# Mutating a minibinder against a four helix bundle protein

Target, four helix bundle protein: MEKIMKIKSYKDLNIWKRSIVVVKDIYKITKNFPKEEIYGLTSQLRKSAVSIPSNIAEGFARFYNKEYRKFLFISLGSCAELSTQIIIALRLGYLESKEADRLLNKIDEISKMTMSLIKRLNILSND

Starting binder: MSEAERKERELERLLEELTKELEELMELREEPKEAGEPPDSEKARAQAAKIRAQVARIRANLAQQ

Backbone model:
């Protein structure tokens, strides 16, 4: 239990920090989107990006692994949503392929780390 | 400065505060405990509540963008 709490805290903070970098990247790239998208794709990308660390933080603040897993699954959903929105932005010509690939790779890394954490928490709860 | 820029700067401040609050909870959870101390101390519960409140403020900021 104590050992697992330490691993949870350290790994969670790394996932959190990576997700903040993605938020900053999304705000940076969406500044160059057409103004018509302010309440469309720009808003959607920013909301999806911020949802990732928001749900990690909410889960981290819980004391039960079942609750923590619930929020981590919501973060995974936000990762998938953001990835889809980036692909749409690429196809609409708002984003260069190199930049899209870089962002998608960062999101994929966060998703894999989050899935690994969910699996750890599931083993501890249900075996 | 535009309303959008004010909301973005506010979000940056909220995220910085949340980072500190997460680090503080991590530190509380890692503190050595004496025999008989509960794992979810009053300090840890209070810090968790701060984190949840900060997430709510972040979500409110986004809803206004």
């Amino acid at each position: 239990m104590e050992k697992i709490m330490k691993i949870k805290s350290y790994k969670d903070l790394n996932i959190w920090k990576r997700s903040i970098v993605v938020v900053k990247d999304i705000y940076k790239i969406t500044k160059n989107f057409p103004k018509e998208e302010i309440y469309g794709l720009t808003s959607q990308l920013r909301k999806s990006a911020v949802s990732i660390p928001s749900n990690i933080a909410e889960g981290f603040a819980r004391f039960y692994n079942k609750e923590y897993r619930k929020f981590l699954f919501i973060s995974l959903g936000s990762c998938a949503e953001l990835s889809t929105q980036i692909i749409i932005a690429l196809r609409l010509g708002y984003l260069e392929s190199k930049e899209a690939d870089r962002l998608l790779n960062k999101i994929d890394e966060i998703s894999k780390m989050t899935m690994s954490l969910i699996k750890r928490l599931n083993i501890l709860s249900n075996d | 400065m535009s309303e959008a820029e004010r909301k973005e700067r506010e979000l940056e401040r909220l995220l910085e505060e949340l980072t500190k609050e997460l680090e503080e909870l991590m530190e509380l959870r890692e503190e050595p405990k004496e025999a008989g101390e509960p794992p979810d101390s009053e300090k840890a519960r209070a810090q968790a509540a701060k984190i949840r409140a900060q997430v709510a403020r972040i979500r409110a900021n986004l809803a206004q963008q």

All structures and outcomes here came from model predictions, not from experiments.

## Mutant 1

Met26Asn changed a first-helix residue touching target Ser9 and Leu13, and Leu62Val a second-helix residue touching target Lys47 and Val50. The pair was predicted to strengthen binding and became the current lead. Asn26 hydrogen-bonded to target Ser9 and touched Leu13 and Phe60, while Val62 kept the leucine's partners. A small amide may suit this partly polar patch, though neither mutation was tested alone.

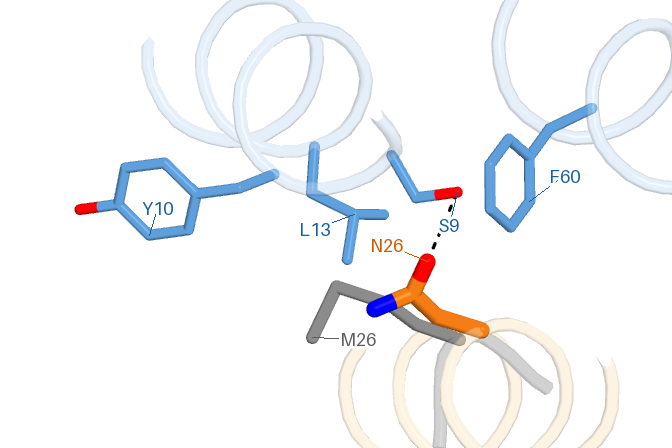
Met26Asn beside target Ser9, Tyr10, Leu13 and Phe60, with the old side chain gray, the new one orange and target residues blue. Dashes in these pictures mark polar contacts in a single prediction; the text counts only contacts that most of the models share.

## Mutant 2

Thr19Gly, Glu42Pro, Ala44Val and Ile51Val came together. Thr19 had touched target Trp16, Ala44 target Phe63, and Ile51 target Ala57 and Ala61; Glu42 had no lasting contact. Predicted affinity increased, and all four were carried forward. Both valines kept their predecessors' partners, Gly19 only grazed Trp16, and Pro42 stayed clear. Binder Arg52 gained a salt bridge to target Glu58 and contact with Ala61, so the second helix may have seated better.

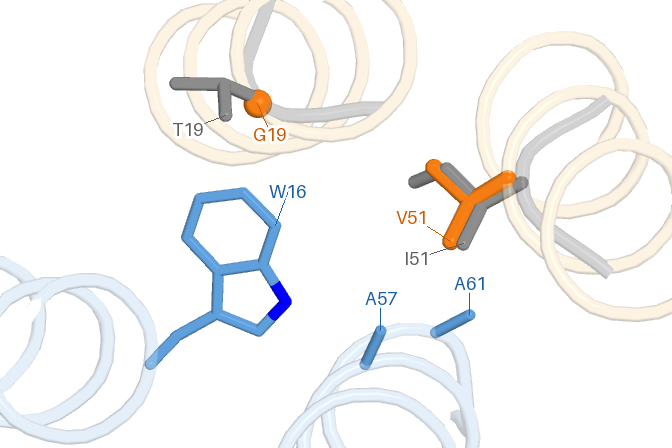
Ile51Val and Thr19Gly with target Trp16, Ala57 and Ala61.

## Mutant 3

Next came Glu30Ala and Glu31Lys, late in the first helix, where only Glu30 had touched the target, at Lys6. Relative to the current lead, computed affinity was neither raised nor lowered, so the lead stayed. Ala30 hardly reached Lys6 and Lys31 found no partner, suggesting that both positions were peripheral.

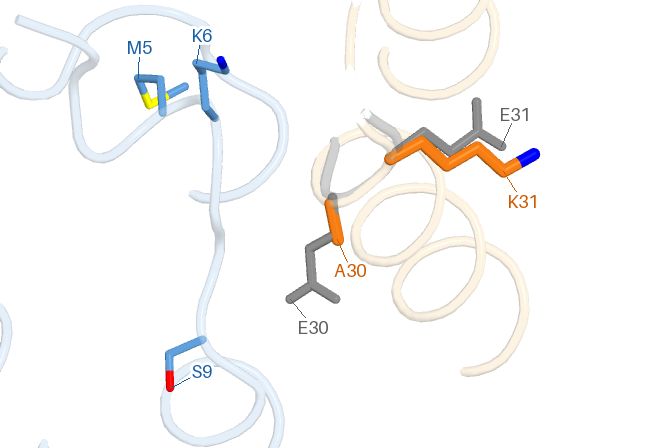
Glu30Ala and Glu31Lys near target Met5, Lys6 and Ser9.

## Mutant 4

Leu25Lys replaced a leucine lying against target Phe60 and Ala61, and Asp40Trp a loop residue touching target Phe63. Together they weakened predicted binding and were dropped. Lys25 hydrogen-bonded to the target Phe60 backbone, Trp40 spread across target Ala61, Arg62 and Phe63, and binder residues 32 and 33 gained contacts. However, binder Arg29 lost its hydrogen bonds to the target backbone at Phe60 and Arg62, and binder Val44 left Phe63. The new contacts may have displaced better ones.

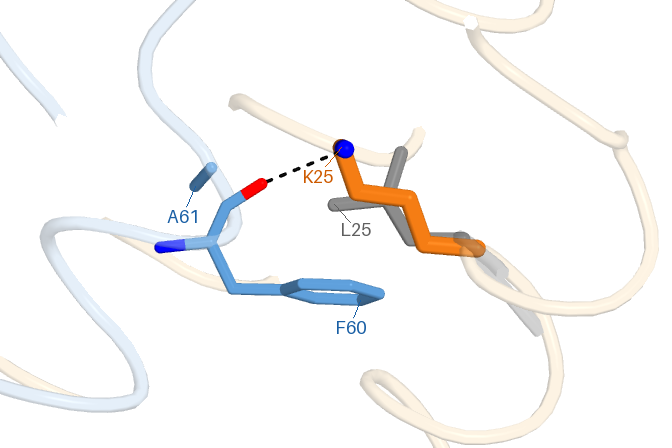
Leu25Lys with target Phe60 and Ala61.

## Mutant 5

Glu23Gln altered the salt-bridge partner of target Lys17, and Arg45Tyr a residue resting on target Phe63. Modelled affinity was maintained, and the lead was kept. Gln23 merely brushed target Leu13, while Tyr45 still touched Phe63. The salt bridge seemed dispensable, and the added ring brought no evident benefit.

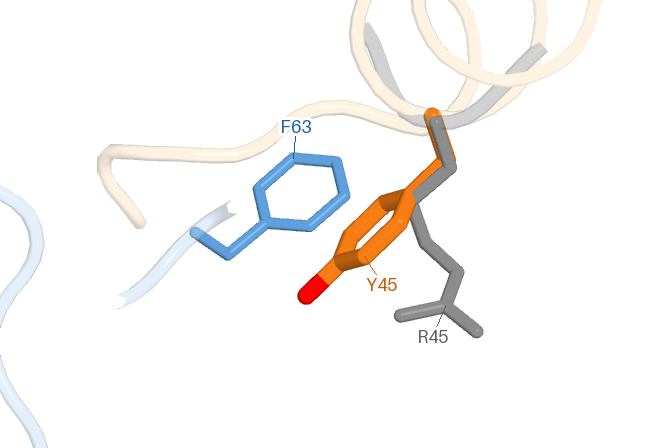
Arg45Tyr with target Phe63.

## Mutant 6

Glu30Lys changed the neighbor of target Lys6, while Ala48Arg enlarged a residue touching target Ala61 and Phe63. Predicted affinity stayed about level, and neither was adopted. Lys30 made no contact, and Arg48 hydrogen-bonded to the target Ala61 backbone. Target Phe63 lost binder residues 44, 45 and 48 but gained Pro39, so gains and losses may have cancelled.

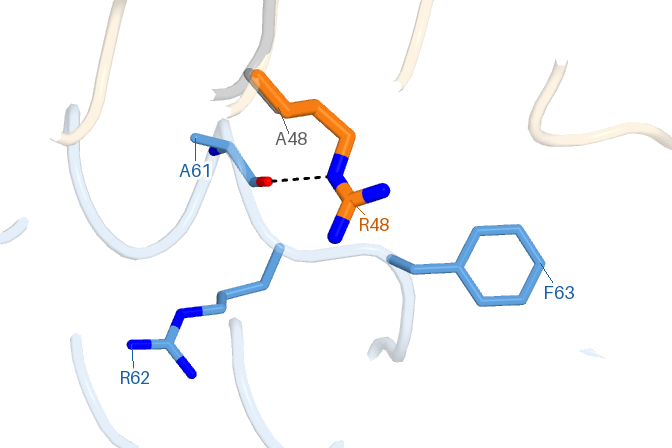
Ala48Arg with target Ala61, Arg62 and Phe63.

## Mutant 7

Leu15Arg, Leu18Ser and Leu22Glu were combined with Val62Leu. Leu15 had touched target Ile20, and Leu18 and Leu22 target Trp16 and Ala57, with Leu22 also reaching Leu13 and Phe60. Val62 had met target Lys47 and Val50. The set greatly weakened predicted binding and was discarded. The binder could not be placed reliably, so its contacts were unknown. Leu62 had worked in the starting design, pointing to the polar replacements, which would be costly to bury against a hydrophobic surface.

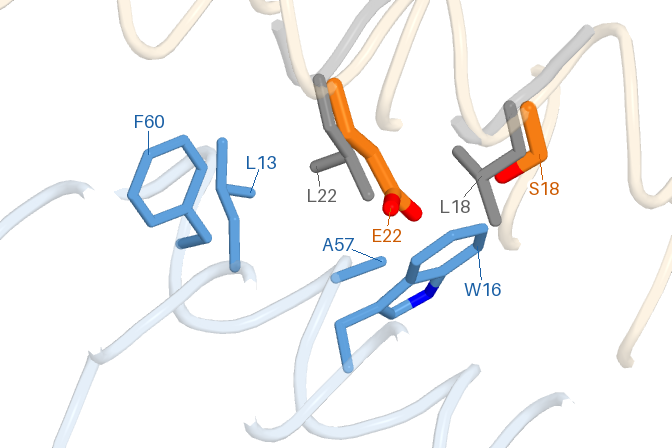
Leu22Glu and Leu18Ser, overlaid on the current lead's pose, with target Leu13, Trp16, Ala57 and Phe60.

## Mutant 8

Glu23Gln again changed the partner of target Lys17, now alongside Gln54Asn at a position without regular target contact. Computed affinity held, leaving the lead in place. Gln23 skimmed target Leu13 and Asn54 remained free, further evidence that the salt bridge mattered little.

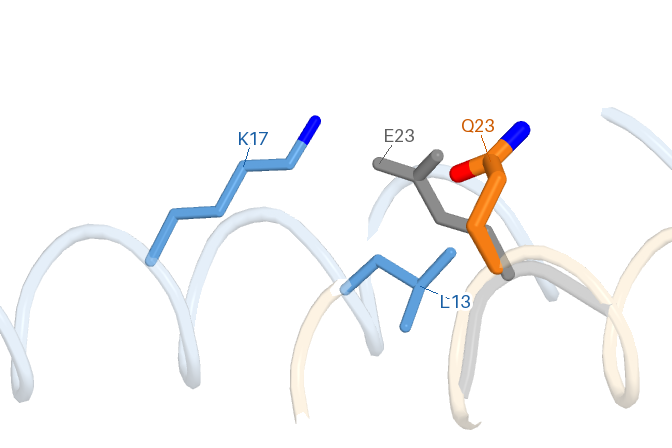
Glu23Gln with target Leu13 and Lys17.

## Mutant 9

This mutant carried Gly19Tyr, Asp40Phe, Arg45Ile and Arg52Lys. Gly19 had grazed target Trp16, and Asp40 and Arg45 had touched target Phe63. Arg52 had paired with target Glu58, beside Ala61 and the like-charged Arg62. Predicted affinity was sharply lowered, and the set was rejected.

Tyr19 contacted target Trp16 and hydrogen-bonded to Lys17, while Phe40 and Ile45 stayed on Phe63. Binder Glu23 and Lys52 lacked the lead's salt bridges, and binder Asn26 left target Leu13. Lys52 remained near Arg62, possibly with less to offset the repulsion, but the contacts did not explain so large a fall.

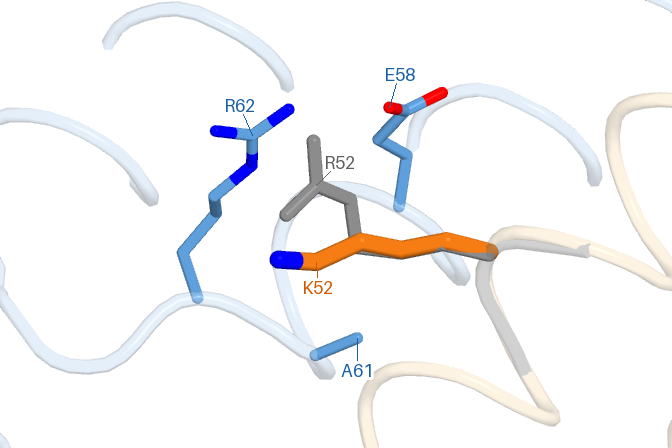
Arg52Lys with target Glu58, Ala61 and Arg62.

## Mutant 10

Glu23Lys reversed the charge facing target Lys17. Arg59Leu replaced a residue that had hydrogen-bonded to target Asn55 and salt-bridged to Glu58. The pair left predicted binding essentially unchanged and was not kept. Lys23 only brushed target Leu13, Leu59 rested on Ser54, and binder Arg52 lay against Glu58, while binder Val44 left Phe63. Exposed polar pairs compete with water, which may explain the small cost of losing them.

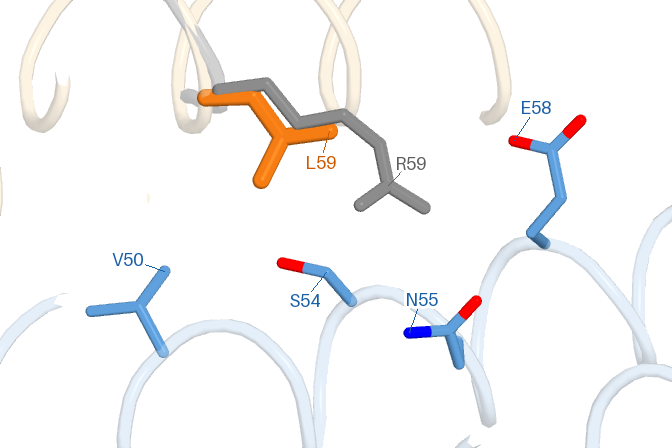
Arg59Leu with target Val50, Ser54, Asn55 and Glu58.

## Mutant 11

Leu11Glu, Leu22Lys, Asn26Phe and Arg29Ile all lay in the first helix. Leu11 had touched target Tyr27, and Leu22 the patch around target Trp16 and Phe60. Asn26 had hydrogen-bonded to target Ser9, and Arg29 to the target backbone. Modelled affinity decreased steeply, and the lead stood. No trustworthy binding arrangement emerged. As in mutant 7, a charge at position 22 was a plausible cause, although charging position 11 and removing Arg29 could also have contributed.

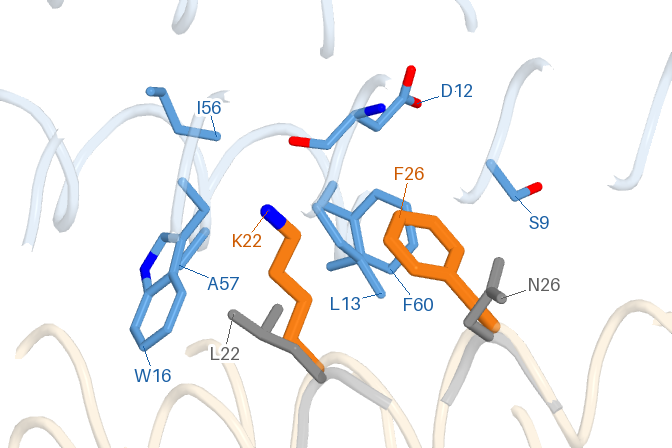
Leu22Lys and Asn26Phe, superimposed on the current lead's pose, with target Ser9, Leu13, Trp16, Ala57 and Phe60.

## Mutant 12

Asn26Tyr and Arg52Tyr replaced the polar partners of target Ser9 and Glu58, respectively. Predicted affinity neither rose nor fell, and the lead remained. Tyr26 lay against target Ser9, Tyr10 and Phe60. Tyr52 covered target Glu58, Ala61 and Arg62, and both it and binder Arg29 hydrogen-bonded to the Ala61 backbone. Both sites apparently had room for a ring, and neither original polar bond looked essential.

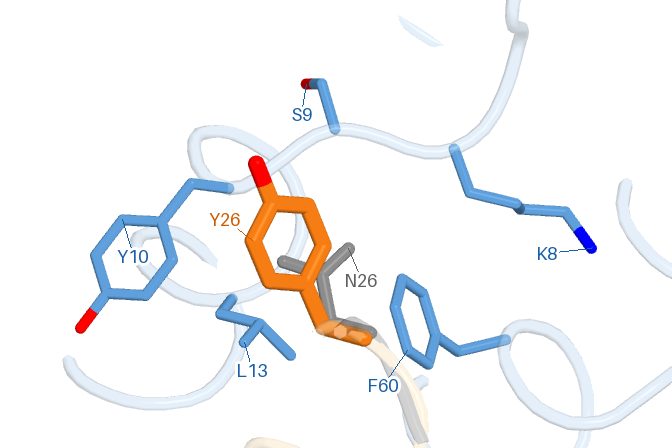
Asn26Tyr with target Lys8, Ser9, Tyr10, Leu13 and Phe60.

## Mutant 13

Leu25Tyr, Glu30Gln, Val55Thr and Arg59Tyr were tested together. On the target, Leu25 had touched Phe60 and Ala61, Glu30 Lys6, Val55 Ser54, and Arg59 Asn55 and Glu58. The set weakened predicted binding and was set aside.

Tyr25, Thr55 and Tyr59 hydrogen-bonded to the target's Ala61 backbone, Glu58 and Asn55, respectively, and Gln30 stayed by Lys6. Binder Arg29 lost its bond to target Arg62, and target Phe63 exchanged binder Val44 and Arg45 for Pro39. As in mutant 4, a longer residue at position 25 may have disturbed Arg29.

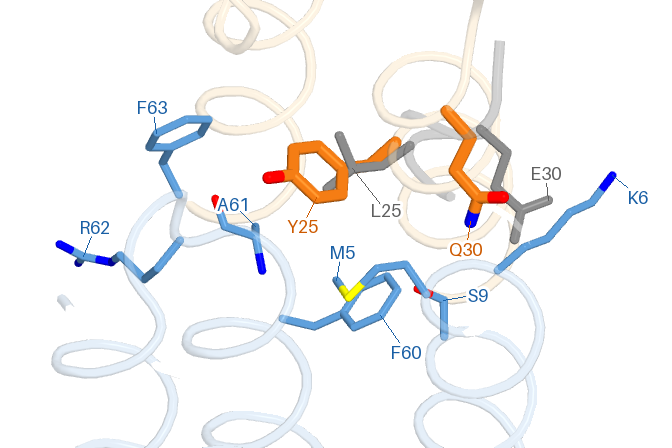
Leu25Tyr and Glu30Gln with target Met5, Lys6, Ser9, Phe60, Ala61, Arg62 and Phe63.

## Mutant 14

Leu18Gln, Glu30Lys, Arg59Phe and Val62Met followed. On the target, Leu18 had met Trp16 and Ala57, Glu30 Lys6, Arg59 Asn55 and Glu58, and Val62 Lys47 and Val50. Computed affinity decreased, and none was retained. Gln18 kept both partners and hydrogen-bonded to target Trp16, Phe59 rested on Ser54, Met62 additionally reached Arg46, and Lys30 made no contact. Lys30 and the loss of Arg59 had been tolerated before, making a buried amide at position 18 a likely, though unisolated, cause.

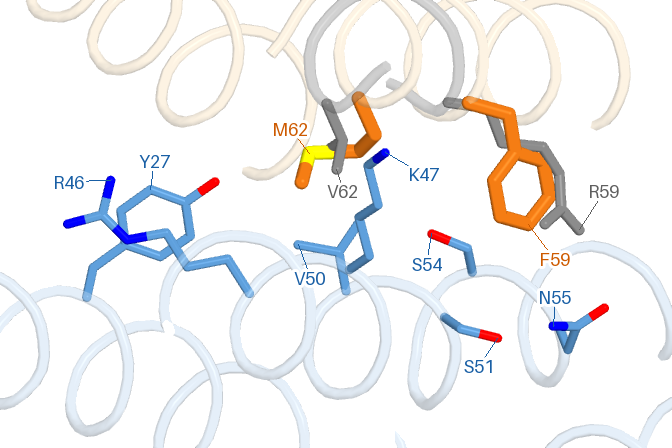
Val62Met and Arg59Phe with target Tyr27, Arg46, Lys47, Val50, Ser54 and Asn55.

## Mutant 15

Asp40Glu lengthened the loop residue touching target Phe63, and Val51Ile restored the original residue over target Ala57 and Ala61. Predicted affinity was about the same, so the lead stayed. Both kept their partners, although binder Arg52 lost its salt bridge and target Phe63 again traded binder Val44 and Arg45 for Pro39. Ile51Val alone therefore probably did not account for the gain in mutant 2.

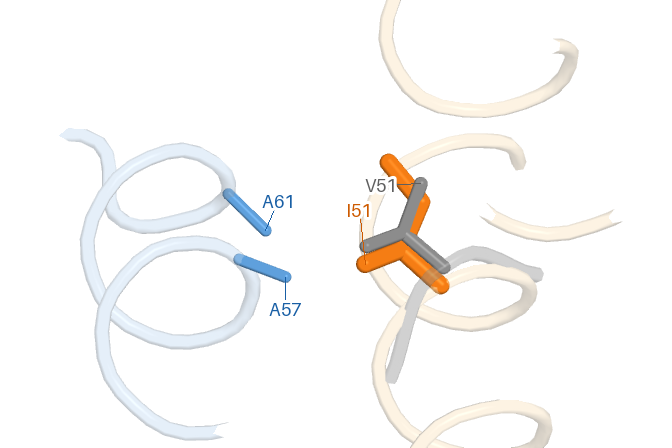
Val51Ile with target Ala57 and Ala61.

## Mutant 16

Pro32Val, late in the first helix, and Ala60Glu, in the second, changed residues without persistent target contacts. The pair strengthened predicted binding and became the current lead. Neither new residue engaged the target, so contacts offered no explanation. An effect on the binder's own fold was possible.

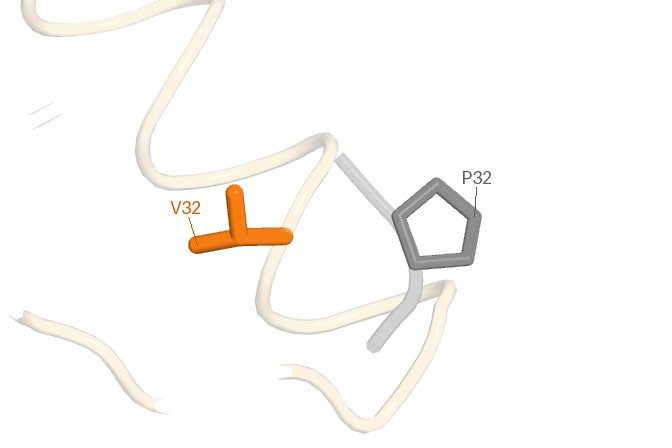
Pro32Val, with the previous binder overlaid on the new pose and no target residue near enough to draw.

## What the target wants from a binder

Mutant 16 was the best design, with a confidently modelled interface and predicted binding far better than at the start. It carried Thr19Gly, Met26Asn, Pro32Val, Glu42Pro, Ala44Val, Ile51Val, Ala60Glu and Leu62Val.

Final binder: MSEAERKERELERLLEELGKELEELNELREEVKEAGEPPDSPKVRAQAAKVRAQVARIRENVAQQ

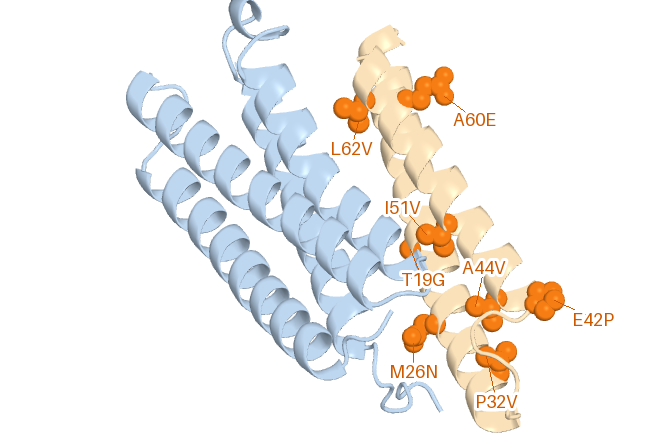
The final complex, with the target pale blue, the binder pale orange and side chains that differ from the start as orange spheres.

The predictions favored leucines at binder positions 11, 15, 18, 22 and 25, covering target Tyr27, Ile20, Trp16, Leu13, Ala57 and Phe60. They also favored Arg29, hydrogen-bonded to the target backbone at Phe60 and Arg62. On the second helix, valine or isoleucine at 51 suited target Ala57 and Ala61, and valine at 62 suited target Lys47 and Val50. Binder positions 23, 26, 30, 45, 48, 52 and 59 each tolerated a change in chemistry.

The predictions argued against polar or charged replacements in the leucine row, especially at 18 and 22, and against longer residues at 25 that might unsettle Arg29. Because mutations always came in groups, these preferences remained inferences. Extra hydrogen bonds did not reliably improve predicted binding, whereas every improved design preserved the hydrophobic row.